Designing a nanobody against a helix-turn-helix domain, one substitution at a time

A lysine stands out on the face of this target. It is the only one among the residues the binder covers, it sits next to a tyrosine, and the nanobody meets it with its own backbone. Around it the surface is mostly small or greasy side chains, with a few polar and acidic ones mixed in.

The target is the helix-turn-helix domain protein from Oscillospiraceae, a member of a fold family best known for binding DNA. The binder is a nanobody, a single antibody domain that typically makes contact through three loops, CDR1 to CDR3, and sometimes part of its framework. Every structure and every outcome below is computed, not measured, so whether any of these designs binds in reality is unknown.

Target sequence: MKEVKSNVITGKEFKEIREYKGLSLRDVAKFCDVSPQLIGQIEQGKKYFTENNYQQIIDAMNLATVAKASGELEKHKGIKLTTNK
Starting nanobody: QVQLQESGGGLVQAGGSLRLSCAASGTTISDNASGWYRQAPGKEREFVATIVGRGATLYADSVKGRFTISRDNAKNTVYLQMNSLKPEDTAVYYCAVIDLNVPVKWYWGQGTQVTVSS

Computed backbone of the complex, before any changes:
Amino acid sequence: MKEVKSNVITGKEFKEIREYKGLSLRDVAKFCDVSPQLIGQIEQGKKYFTENNYQQIIDAMNLATVAKASGELEKHKGIKLTTNK
Amino acid sequence: QVQLQESGGGLVQAGGSLRLSCAASGTTISDNASGWYRQAPGKEREFVATIVGRGATLYADSVKGRFTISRDNAKNTVYLQMNSLKPEDTAVYYCAVIDLNVPVKWYWGQGTQVTVSS
């Protein structure tokens, strides 16, 4: 038996992947019902992924990845490139 | 090697419907993102729709409410149901499979023409 992929990634692993893809917390949160604050707390280990939010947050990162690559992430007026221009 | 074959394009009157299909081989669509893009003459290729994970979707604003992306994992095929078509939807439609690993890799079909007459 190989390829048993039932393990969830940690909040720290999620942060590393998100930052490598150049996505902000707000970019990801645009595509799910979870606030950028809660995602950030999960990344810091202050909160945890739950059954109810894990797949939603993972799907949101995947949608944000496609949206960024497609130029769709920047079309929304509320999405800024960075706050530290 | 990944191959994507689009079908279902054609000529249709405004207000009509078409269903595009994209059969994939050499990759498993349920393990990747799938999407549709389109390119009208003289314009840049633009995003239409994507489906990821266990079925989360994203649509371009210009097609929201009229187009539906779906997939059949057993047939390794992604679909685009296009309703209430407008002349502005006239374009070559391209299927894409997007490997969301790091780095992201894109695979493209050859395209299928959709022409909407007024």
């Amino acid at each position: 038996m190989k390829e048993v992929k039932s393990n969830v990634i940690t909040g720290k692993e999620f942060k590393e992947i998100r930052e490598y893809k150049g996505l902000s917390l707000r970019d990801v949160a645009k595509f799910c019902d979870v606030s950028p604050q809660l995602i950030g707390q999960i990344e810091q280990g202050k909160k945890y992924f739950t059954e109810n939010n894990y797949q939603q947050i993972i799907d949101a990162m995947n949608l944000a990845t496609v949206a960024k690559a497609s130029g769709e992430l920047e079309k929304h007026k509320g999405i800024k490139l960075t706050t530290n221009k | 090697q990944v191959q994507l074959q689009e079908s279902g394009g054609g000529l249709v009157q405004a207000g009509g419907s078409l269903r595009l299909s994209c059969a994939a081989s050499g990759t498993t669509i349920s393990d990747n993102a799938s999407g549709w893009y389109r390119q009208a003459p003289g314009k840049e290729r633009e995003f239409v729709a994507t489906i990821v994970g266990r079925g989360a979707t994203l649509y371009a604003d210009s097609v929201k409410g009229r187009f539906t992306i779906s997939r059949d994992n057993a047939k390794n095929t992604v679909y685009l149901q296009m309703n209430s078509l407008k002349p502005e939807d006239t374009a070559v439609y391209y299927c894409a499979v997007i490997d969301l690993n790091v780095p992201v890799k894109w695979y493209w079909g050859q395209g299928t023409q959709v022409t909407v007459s007024s």

Residues are numbered sequentially along each chain as shown. The lysine is the target's Lys21, its neighbor Tyr20. In the starting model, the backbone of binder Leu100 (CDR3) hydrogen-bonds to Lys21, while its side chain packs against target Asn62 and Thr65. Binder Val52 and Ala56 (CDR2) lie against target Asp59 and Leu63, and Val52 also meets Asn62. Binder Leu58 covers target Phe31 and Ala67. Framework residues Tyr37 and Phe47 meet target Ser70, with a hydrogen bond from Tyr37.

Each variant below is built on the working design, the best one so far, and compared with it.

1. The first variant carries p.Asn101Ile, in CDR3. Asn101 only brushes target Lys21. Bottom line on p.Asn101Ile: improved predicted binding, and the substitution joins the working design. Ile101 itself makes no lasting contact with the target. Its neighbor Val102 now packs against Lys21 as well as Tyr20, while Leu58 lets go of Ala67. The benefit is probably indirect, perhaps through that firmer contact at Val102.

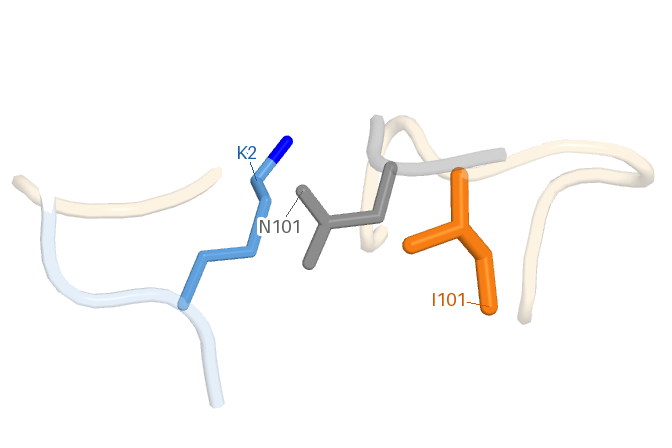
In this close-up of p.Asn101Ile, the old side chain is gray, the new one orange, and target residue Lys2 blue. In every panel, a dashed line is a polar contact in that particular model; only those that persist from model to model count as bonds in the text.

2. Next is p.Val52Ala, in CDR2. Val52 packs on target Asn62 and Leu63. The interface with the target after p.Val52Ala is predicted to be plausibly far less stable, and the working design stays as it was. The model can no longer place residue 52 against the target with any confidence. Alanine is smaller than valine, so it probably fills too little of the space beside Leu63.

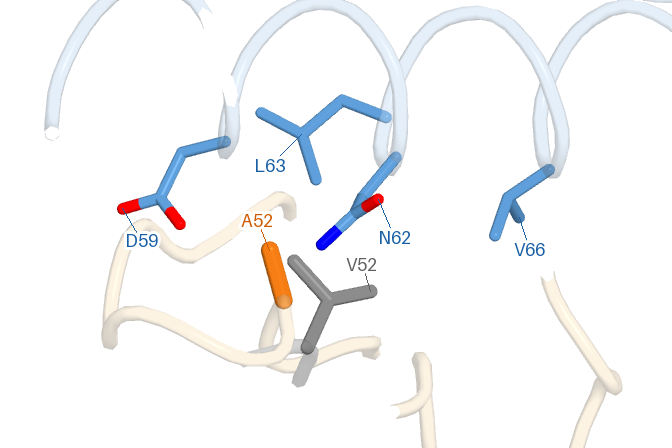
Close-up of p.Val52Ala with target residues Asp59, Asn62, Leu63 and Val66.

3. This variant tests p.Gly26Ala, in CDR1. Gly26 has no lasting contact with the target. It is the p.Gly26Ala variant whose binding to the target is assessed here, and that binding is predicted to be about on par with that of the working design, which is kept unchanged. Ala26 makes no contact either. One extra methyl group away from the interface would be expected to matter little.

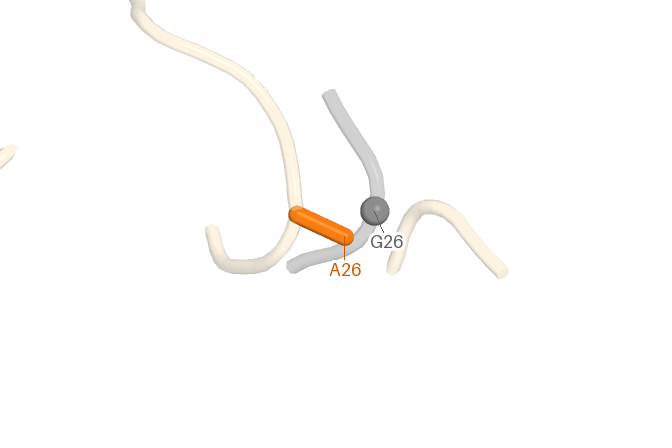
Close-up of p.Gly26Ala, with no target residue near enough to be drawn.

4. Two substitutions come together here: p.Arg54Ile in CDR2 and p.Val102Tyr in CDR3. Arg54 hydrogen-bonds to target Gln55 and packs against it; Val102 packs on Tyr20 and Lys21. Bottom line on p.Arg54Ile with p.Val102Tyr: much poorer predicted binding, so neither is carried forward. The pose shifts. Ile54 still packs on Gln55 but loses the hydrogen bond, as a purely hydrocarbon side chain must. Tyr102 touches the same two residues as Val102 did, and the backbone of binder Gly55 gains a hydrogen bond to the backbone of target Asn84. The pair cannot be separated, so the blame stays shared.

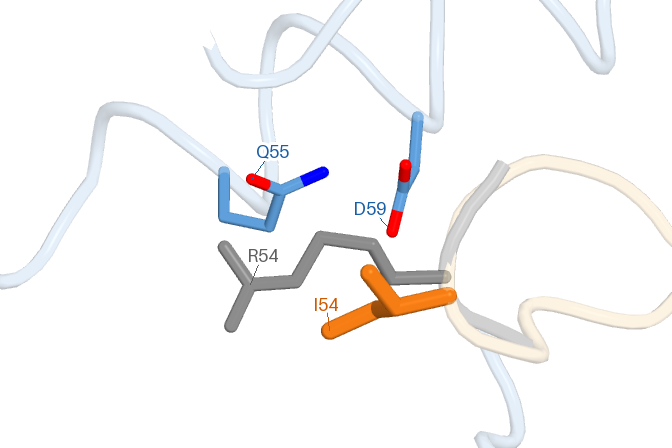
Close-up of p.Arg54Ile with target residues Gln55 and Asp59.

5. The substitution p.Asp31Arg, in CDR1, turns a negative charge into a positive one. Asp31 has no lasting contact with the target. The interface with the target after p.Asp31Arg is predicted to be plausibly less stable, and Asp31 stays. Arg31 finds no lasting contact, though the whole pose shifts. The contacts don't account for the result; the reversed charge may be acting from a distance.

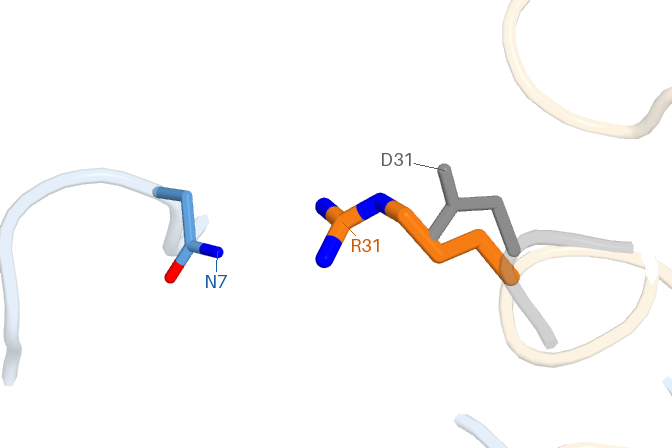
Close-up of p.Asp31Arg with target residue Asn7, the old binder laid onto the new pose.

6. Here p.Val102Ala trims the CDR3 side chain that packs on target Tyr20 and Lys21. It is the p.Val102Ala variant whose binding to the target is assessed here, and that binding is predicted to be weaker than that of the working design, which keeps Val102. Ala102 still reaches Tyr20 but not Lys21, and binder Tyr37 loses its packing on Ser70. The smaller side chain probably leaves this spot underfilled.

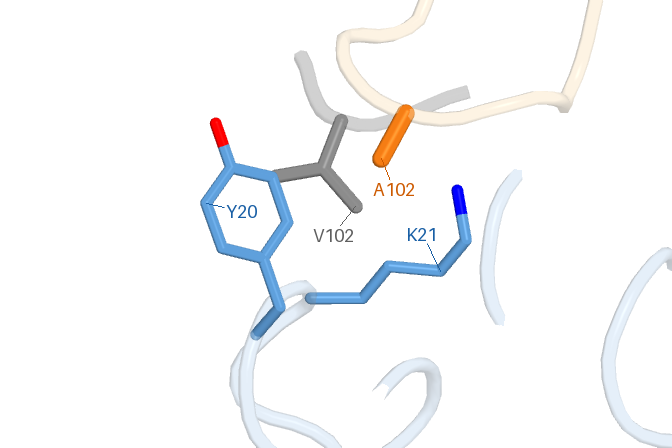
Close-up of p.Val102Ala with target residues Tyr20 and Lys21, the old binder laid onto the new pose.

7. The same position now goes the other way in size, with p.Val102Ile. The valine being replaced packs on Tyr20 and Lys21. Bottom line on p.Val102Ile: poorer predicted binding, and Val102 remains. Ile102 keeps both contacts, but the pose shifts and Tyr37 again loses its packing on Ser70. One extra carbon may be more than the spot accepts without moving the binder.

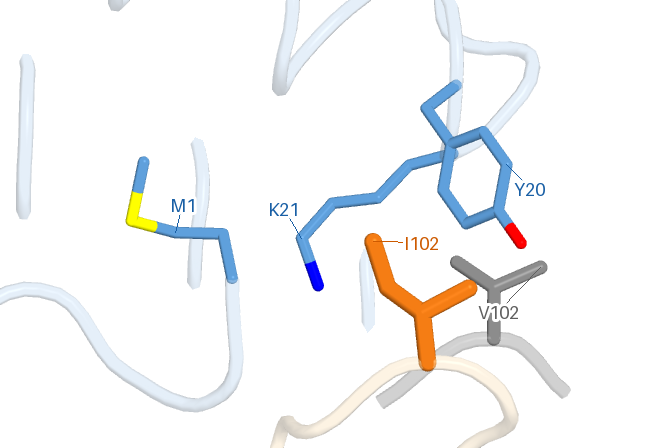
Close-up of p.Val102Ile with target residues Met1, Tyr20 and Lys21.

8. Back in CDR1, p.Asp31Ile replaces the aspartate with a greasy, uncharged side chain. As before, Asp31 has no lasting contact to lose. The interface with the target after p.Asp31Ile is predicted to be plausibly less stable, and the working design is unchanged. Ile31 makes no lasting contact either, so the contacts again give no explanation. What this variant shares with p.Asp31Arg is the loss of the negative charge, which may be what counts.

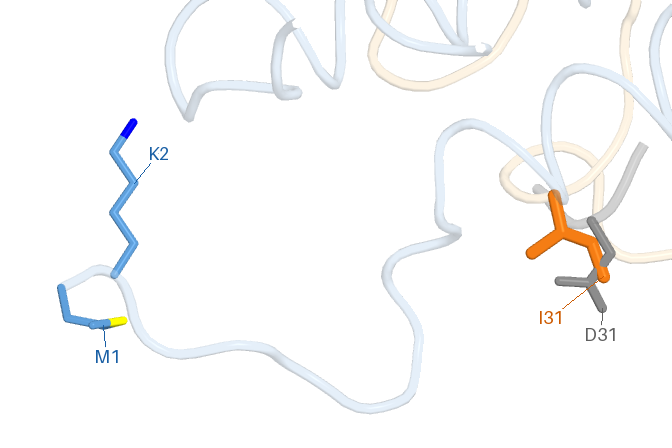
Close-up of p.Asp31Ile with target residues Met1 and Lys2.

9. The substitution p.Val102Thr keeps the size of valine almost exactly but adds a polar hydroxyl. Val102 packs on Tyr20 and Lys21. It is the p.Val102Thr variant whose binding to the target is assessed here, and that binding is predicted to be about on par with that of the working design, which retains valine. Thr102 packs on Tyr20 alone. Since losing the Lys21 contact costs little here, matching valine's size probably matters more at this position than that contact does.

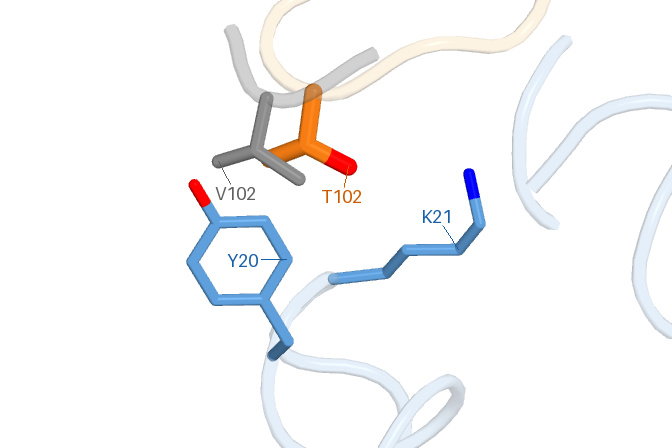
Close-up of p.Val102Thr with target residues Tyr20 and Lys21.

10. This variant pairs p.Asp99Ser with p.Leu100Met, side by side in CDR3. Asp99 has no lasting contact with the target. Leu100 gives the backbone hydrogen bond to Lys21 and packs on Asn62 and Thr65. Bottom line on p.Asp99Ser with p.Leu100Met: much poorer predicted binding, and both are dropped. The pose shifts, the hydrogen bond to Lys21 disappears, and Met100 keeps only Asn62. Val102 trades Lys21 for target Ile17, while binder Val104 picks up Lys21. Methionine's longer, more flexible side chain may suit the spot less well, but the serine could share the blame.

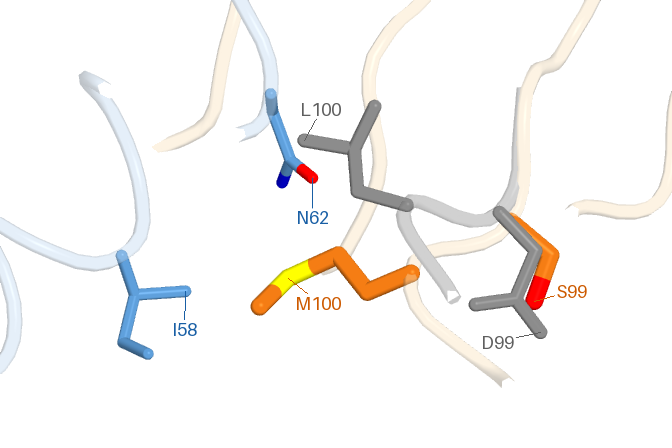
Close-up of p.Leu100Met and p.Asp99Ser with target residues Ile58 and Asn62, the old binder laid onto the new pose.

11. In CDR2, p.Ala56Pro changes a small residue that packs on target Asp59 and Leu63. The interface with the target after p.Ala56Pro is predicted to be plausibly far less stable, and Ala56 stays in place. The model no longer gives residue 56 a trustworthy position against the target. Proline is bulkier than alanine and restricts the backbone, so it probably disturbs the way this part of the loop packs.

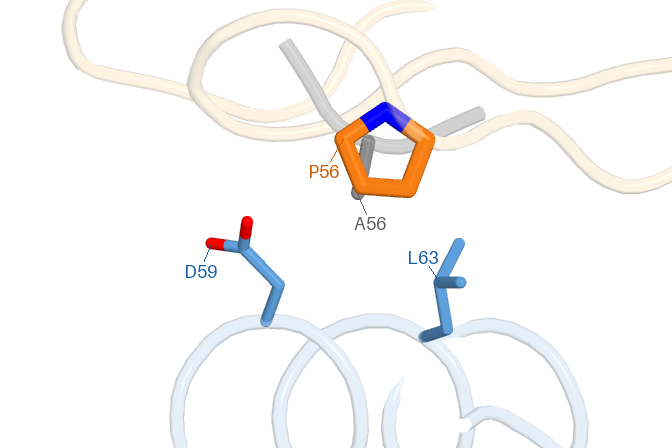
Close-up of p.Ala56Pro with target residues Asp59 and Leu63.

12. Two CDR3 residues become isoleucine at once: p.Leu100Ile and p.Val102Ile. Leu100 holds Lys21 through its backbone and packs on Asn62 and Thr65; Val102 packs on Tyr20 and Lys21. It is the variant with p.Leu100Ile and p.Val102Ile whose binding to the target is assessed here, and that binding is predicted to be far weaker than that of the working design, which keeps both original residues. Ile100 preserves every contact of Leu100, yet the pose shifts and Ile102 has no lasting contact left. Isoleucine at 102 was already unfavorable alone, but how much Ile100 adds is unclear.

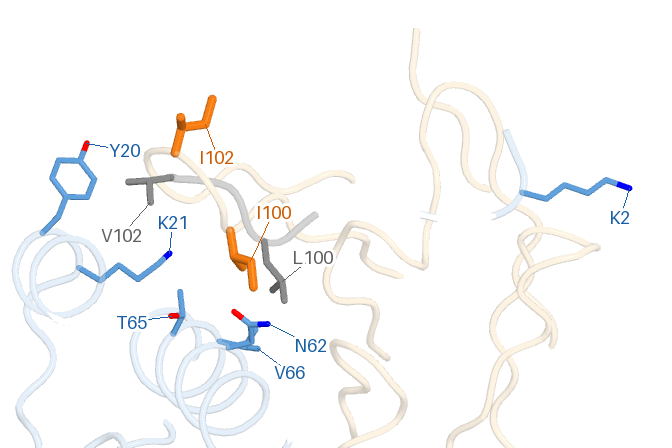
Close-up of p.Leu100Ile and p.Val102Ile with target residues Lys2, Tyr20, Lys21, Asn62, Thr65 and Val66.

13. Here p.Asp31Tyr in CDR1 is combined with p.Val102Ala in CDR3. Asp31 touches nothing lasting on the target, and Val102 packs on Tyr20 and Lys21. Bottom line on p.Asp31Tyr with p.Val102Ala: much poorer predicted binding, and neither is kept. Tyr31 gains no lasting contact, and Ala102 retains only Tyr20. The pose shifts, with binder Leu58 reaching target Ile79 and Phe47 letting go of Ser70. The small alanine probably contributes, as it was unfavorable alone; the tyrosine's share can't be isolated.

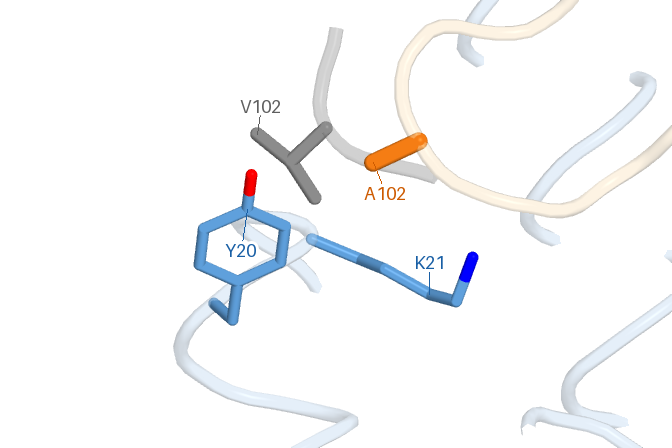
Close-up of p.Val102Ala, from the variant that also carries p.Asp31Tyr, with target residues Tyr20 and Lys21.

14. The substitution p.Gly26Arg puts a long, positively charged side chain in CDR1, where Gly26 has no lasting contact. The interface with the target after p.Gly26Arg is predicted to be plausibly about as stable as before, and the working design keeps glycine. Arg26 makes no lasting contact either. The position probably lies too far from the target for even a large side chain to matter.

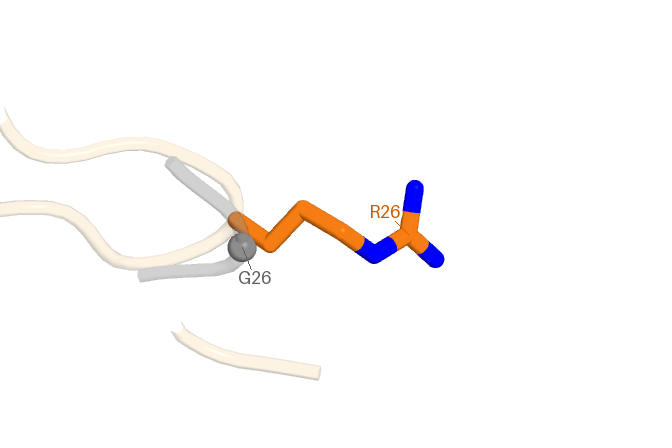
Close-up of p.Gly26Arg, with no target residue near enough to be drawn.

15. Also in CDR1, p.Asn32Tyr swaps a modest polar side chain for a large aromatic one. Asn32 has no lasting contact with the target. It is the p.Asn32Tyr variant whose binding to the target is assessed here, and that binding is predicted to be stronger than that of the working design, so Tyr32 is carried forward alongside Ile101. Tyr32 grazes target Glu3, and binder Ile98 now packs on target Val66. The larger side chain may help settle the neighboring loops, though such light contact leaves the reason uncertain.

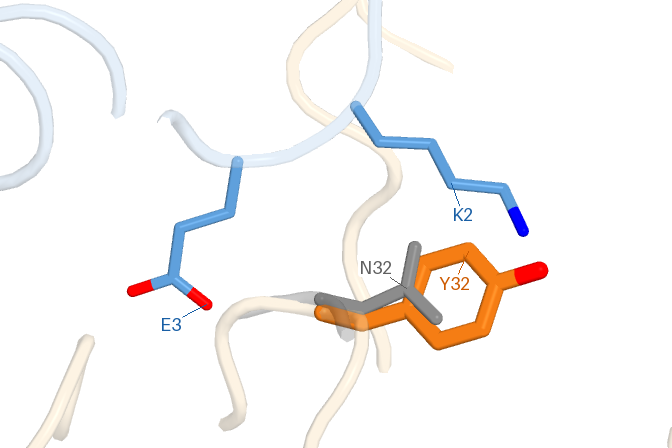
Close-up of p.Asn32Tyr with target residues Lys2 and Glu3.

16. This variant joins p.Gly55Asn in CDR2 to p.Trp106Phe in CDR3. Gly55 has no lasting contact; Trp106 packs on target Ala69. Bottom line on p.Gly55Asn with p.Trp106Phe: improved predicted binding, and both enter the working design. Asn55 still has no lasting contact, and Phe106 keeps Ala69. The pose shifts, and two contacts go: Arg54 with Gln55, and Ile98 with Val66. The smaller aromatic side chain may sit more easily beside small Ala69, but the two substitutions were not tested apart.

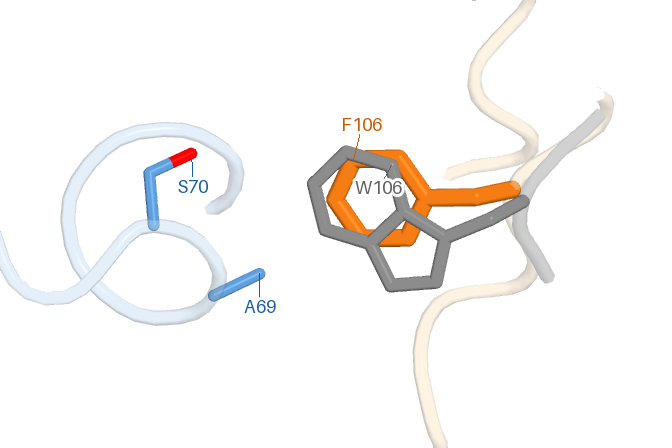
Close-up of p.Trp106Phe, from the variant that also carries p.Gly55Asn, with target residues Ala69 and Ser70.

17. In CDR2, p.Leu58Glu exchanges a greasy side chain for a negatively charged one. In the current working design, Leu58 packs on target Phe31 and His76. The interface with the target after p.Leu58Glu is predicted to be plausibly less stable, and Leu58 is kept. Glu58 still reaches Phe31 but loses His76, the pose shifts, and Ala56 no longer packs on Leu63. A charged group is probably poorly matched to aromatic Phe31.

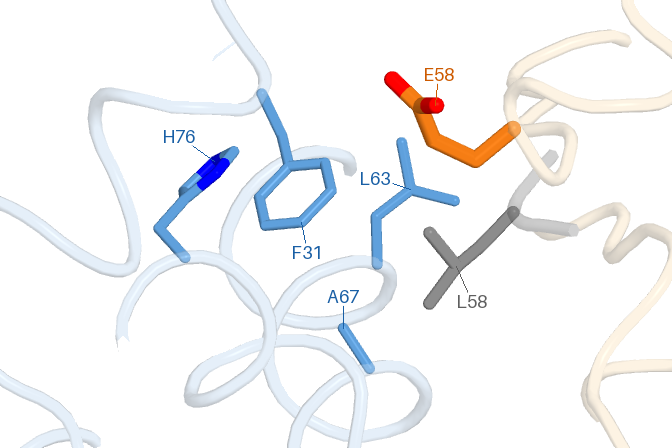
Close-up of p.Leu58Glu with target residues Phe31, Leu63, Ala67 and His76.

18. One residue along, p.Tyr59Phe removes a single hydroxyl. Tyr59 just grazes target His76. It is the p.Tyr59Phe variant whose binding to the target is assessed here, and that binding is predicted to be about on par with that of the working design, which keeps tyrosine. Phe59 grazes His76 in the same way. The pose shifts, and Ile101 now packs on target Met1. The hydroxyl probably does little for the interface.

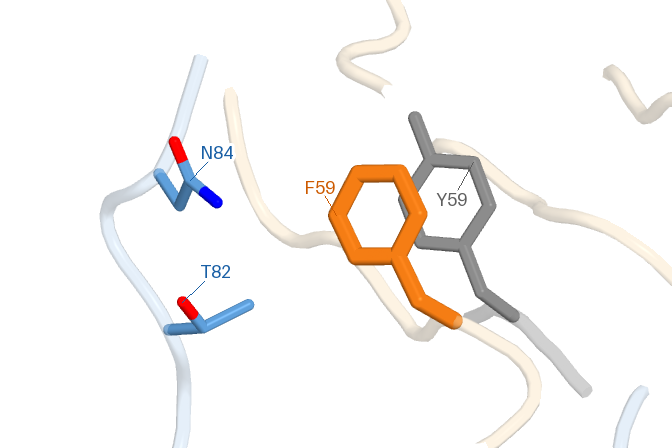
Close-up of p.Tyr59Phe with target residues Thr82 and Asn84.

19. This variant combines p.Val52Tyr in CDR2 with p.Val104Leu in CDR3. Val52 packs on Asp59, Asn62 and Leu63; Val104 packs on Ala69. Bottom line on p.Val52Tyr with p.Val104Leu: much poorer predicted binding, and both valines stay. Neither new side chain has a dependable predicted position against the target. Both are larger than valine, so crowding is a likely cause, though the fault can't be assigned to one of them.

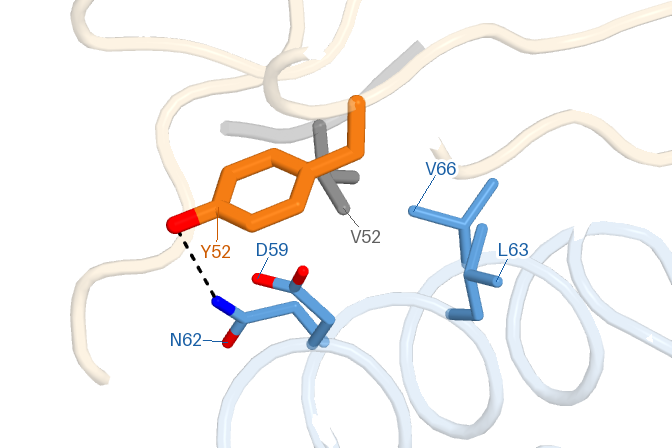
Close-up of p.Val52Tyr, from the variant that also carries p.Val104Leu, with target residues Asp59, Asn62, Leu63 and Val66.

The best design overall therefore carries p.Asn32Tyr, p.Gly55Asn, p.Asn101Ile and p.Trp106Phe. Its binding is predicted to be far stronger than that of the starting nanobody, and its interface is modelled with confidence.

Final nanobody: QVQLQESGGGLVQAGGSLRLSCAASGTTISDYASGWYRQAPGKEREFVATIVGRNATLYADSVKGRFTISRDNAKNTVYLQMNSLKPEDTAVYYCAVIDLIVPVKFYWGQGTQVTVSS

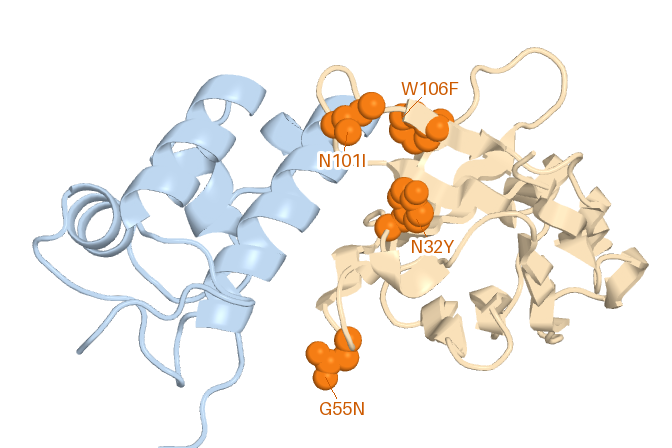
The whole final complex, with the target pale blue, the binder pale orange, and the side chains that differ from the start as orange spheres.

What does this target want from a binder? The predictions favor a snug, mostly nonpolar surface, with its side chains closely matched in size to the target's helices. At position 52, valine fits against Asp59, Asn62 and Leu63. Alanine fares far worse, and tyrosine does too, though only in company with a change at 104. Position 56 favors a small residue, and proline is best avoided there. Position 58 favors a greasy side chain against Phe31 and His76, not an acidic one.

In CDR3, position 102 favors the size of valine beside Tyr20 and Lys21. Threonine is tolerated, while alanine and isoleucine each cost predicted binding. Leucine at 100 is worth keeping for its backbone hydrogen bond to Lys21 and its packing on Asn62 and Thr65, although its replacements were only tried alongside other changes. Phenylalanine at 106 looks suitable against Ala69, with the credit shared with asparagine at 55. Binder residues Tyr37 and Phe47, which meet Ser70, were never varied, and neither was the binder's Thr50, which packs on target Val66; all three remain part of the predicted interface.

Residues without firm contacts deserve care too. The predictions favor isoleucine at 101 and tyrosine at 32, and they favor keeping aspartate at 31, where both single replacements removed the negative charge and lost ground. Position 26, by contrast, appears free to vary. The broader lesson is to protect the closely packed valines and the small alanine first, and to look for gains at positions that touch the target more lightly.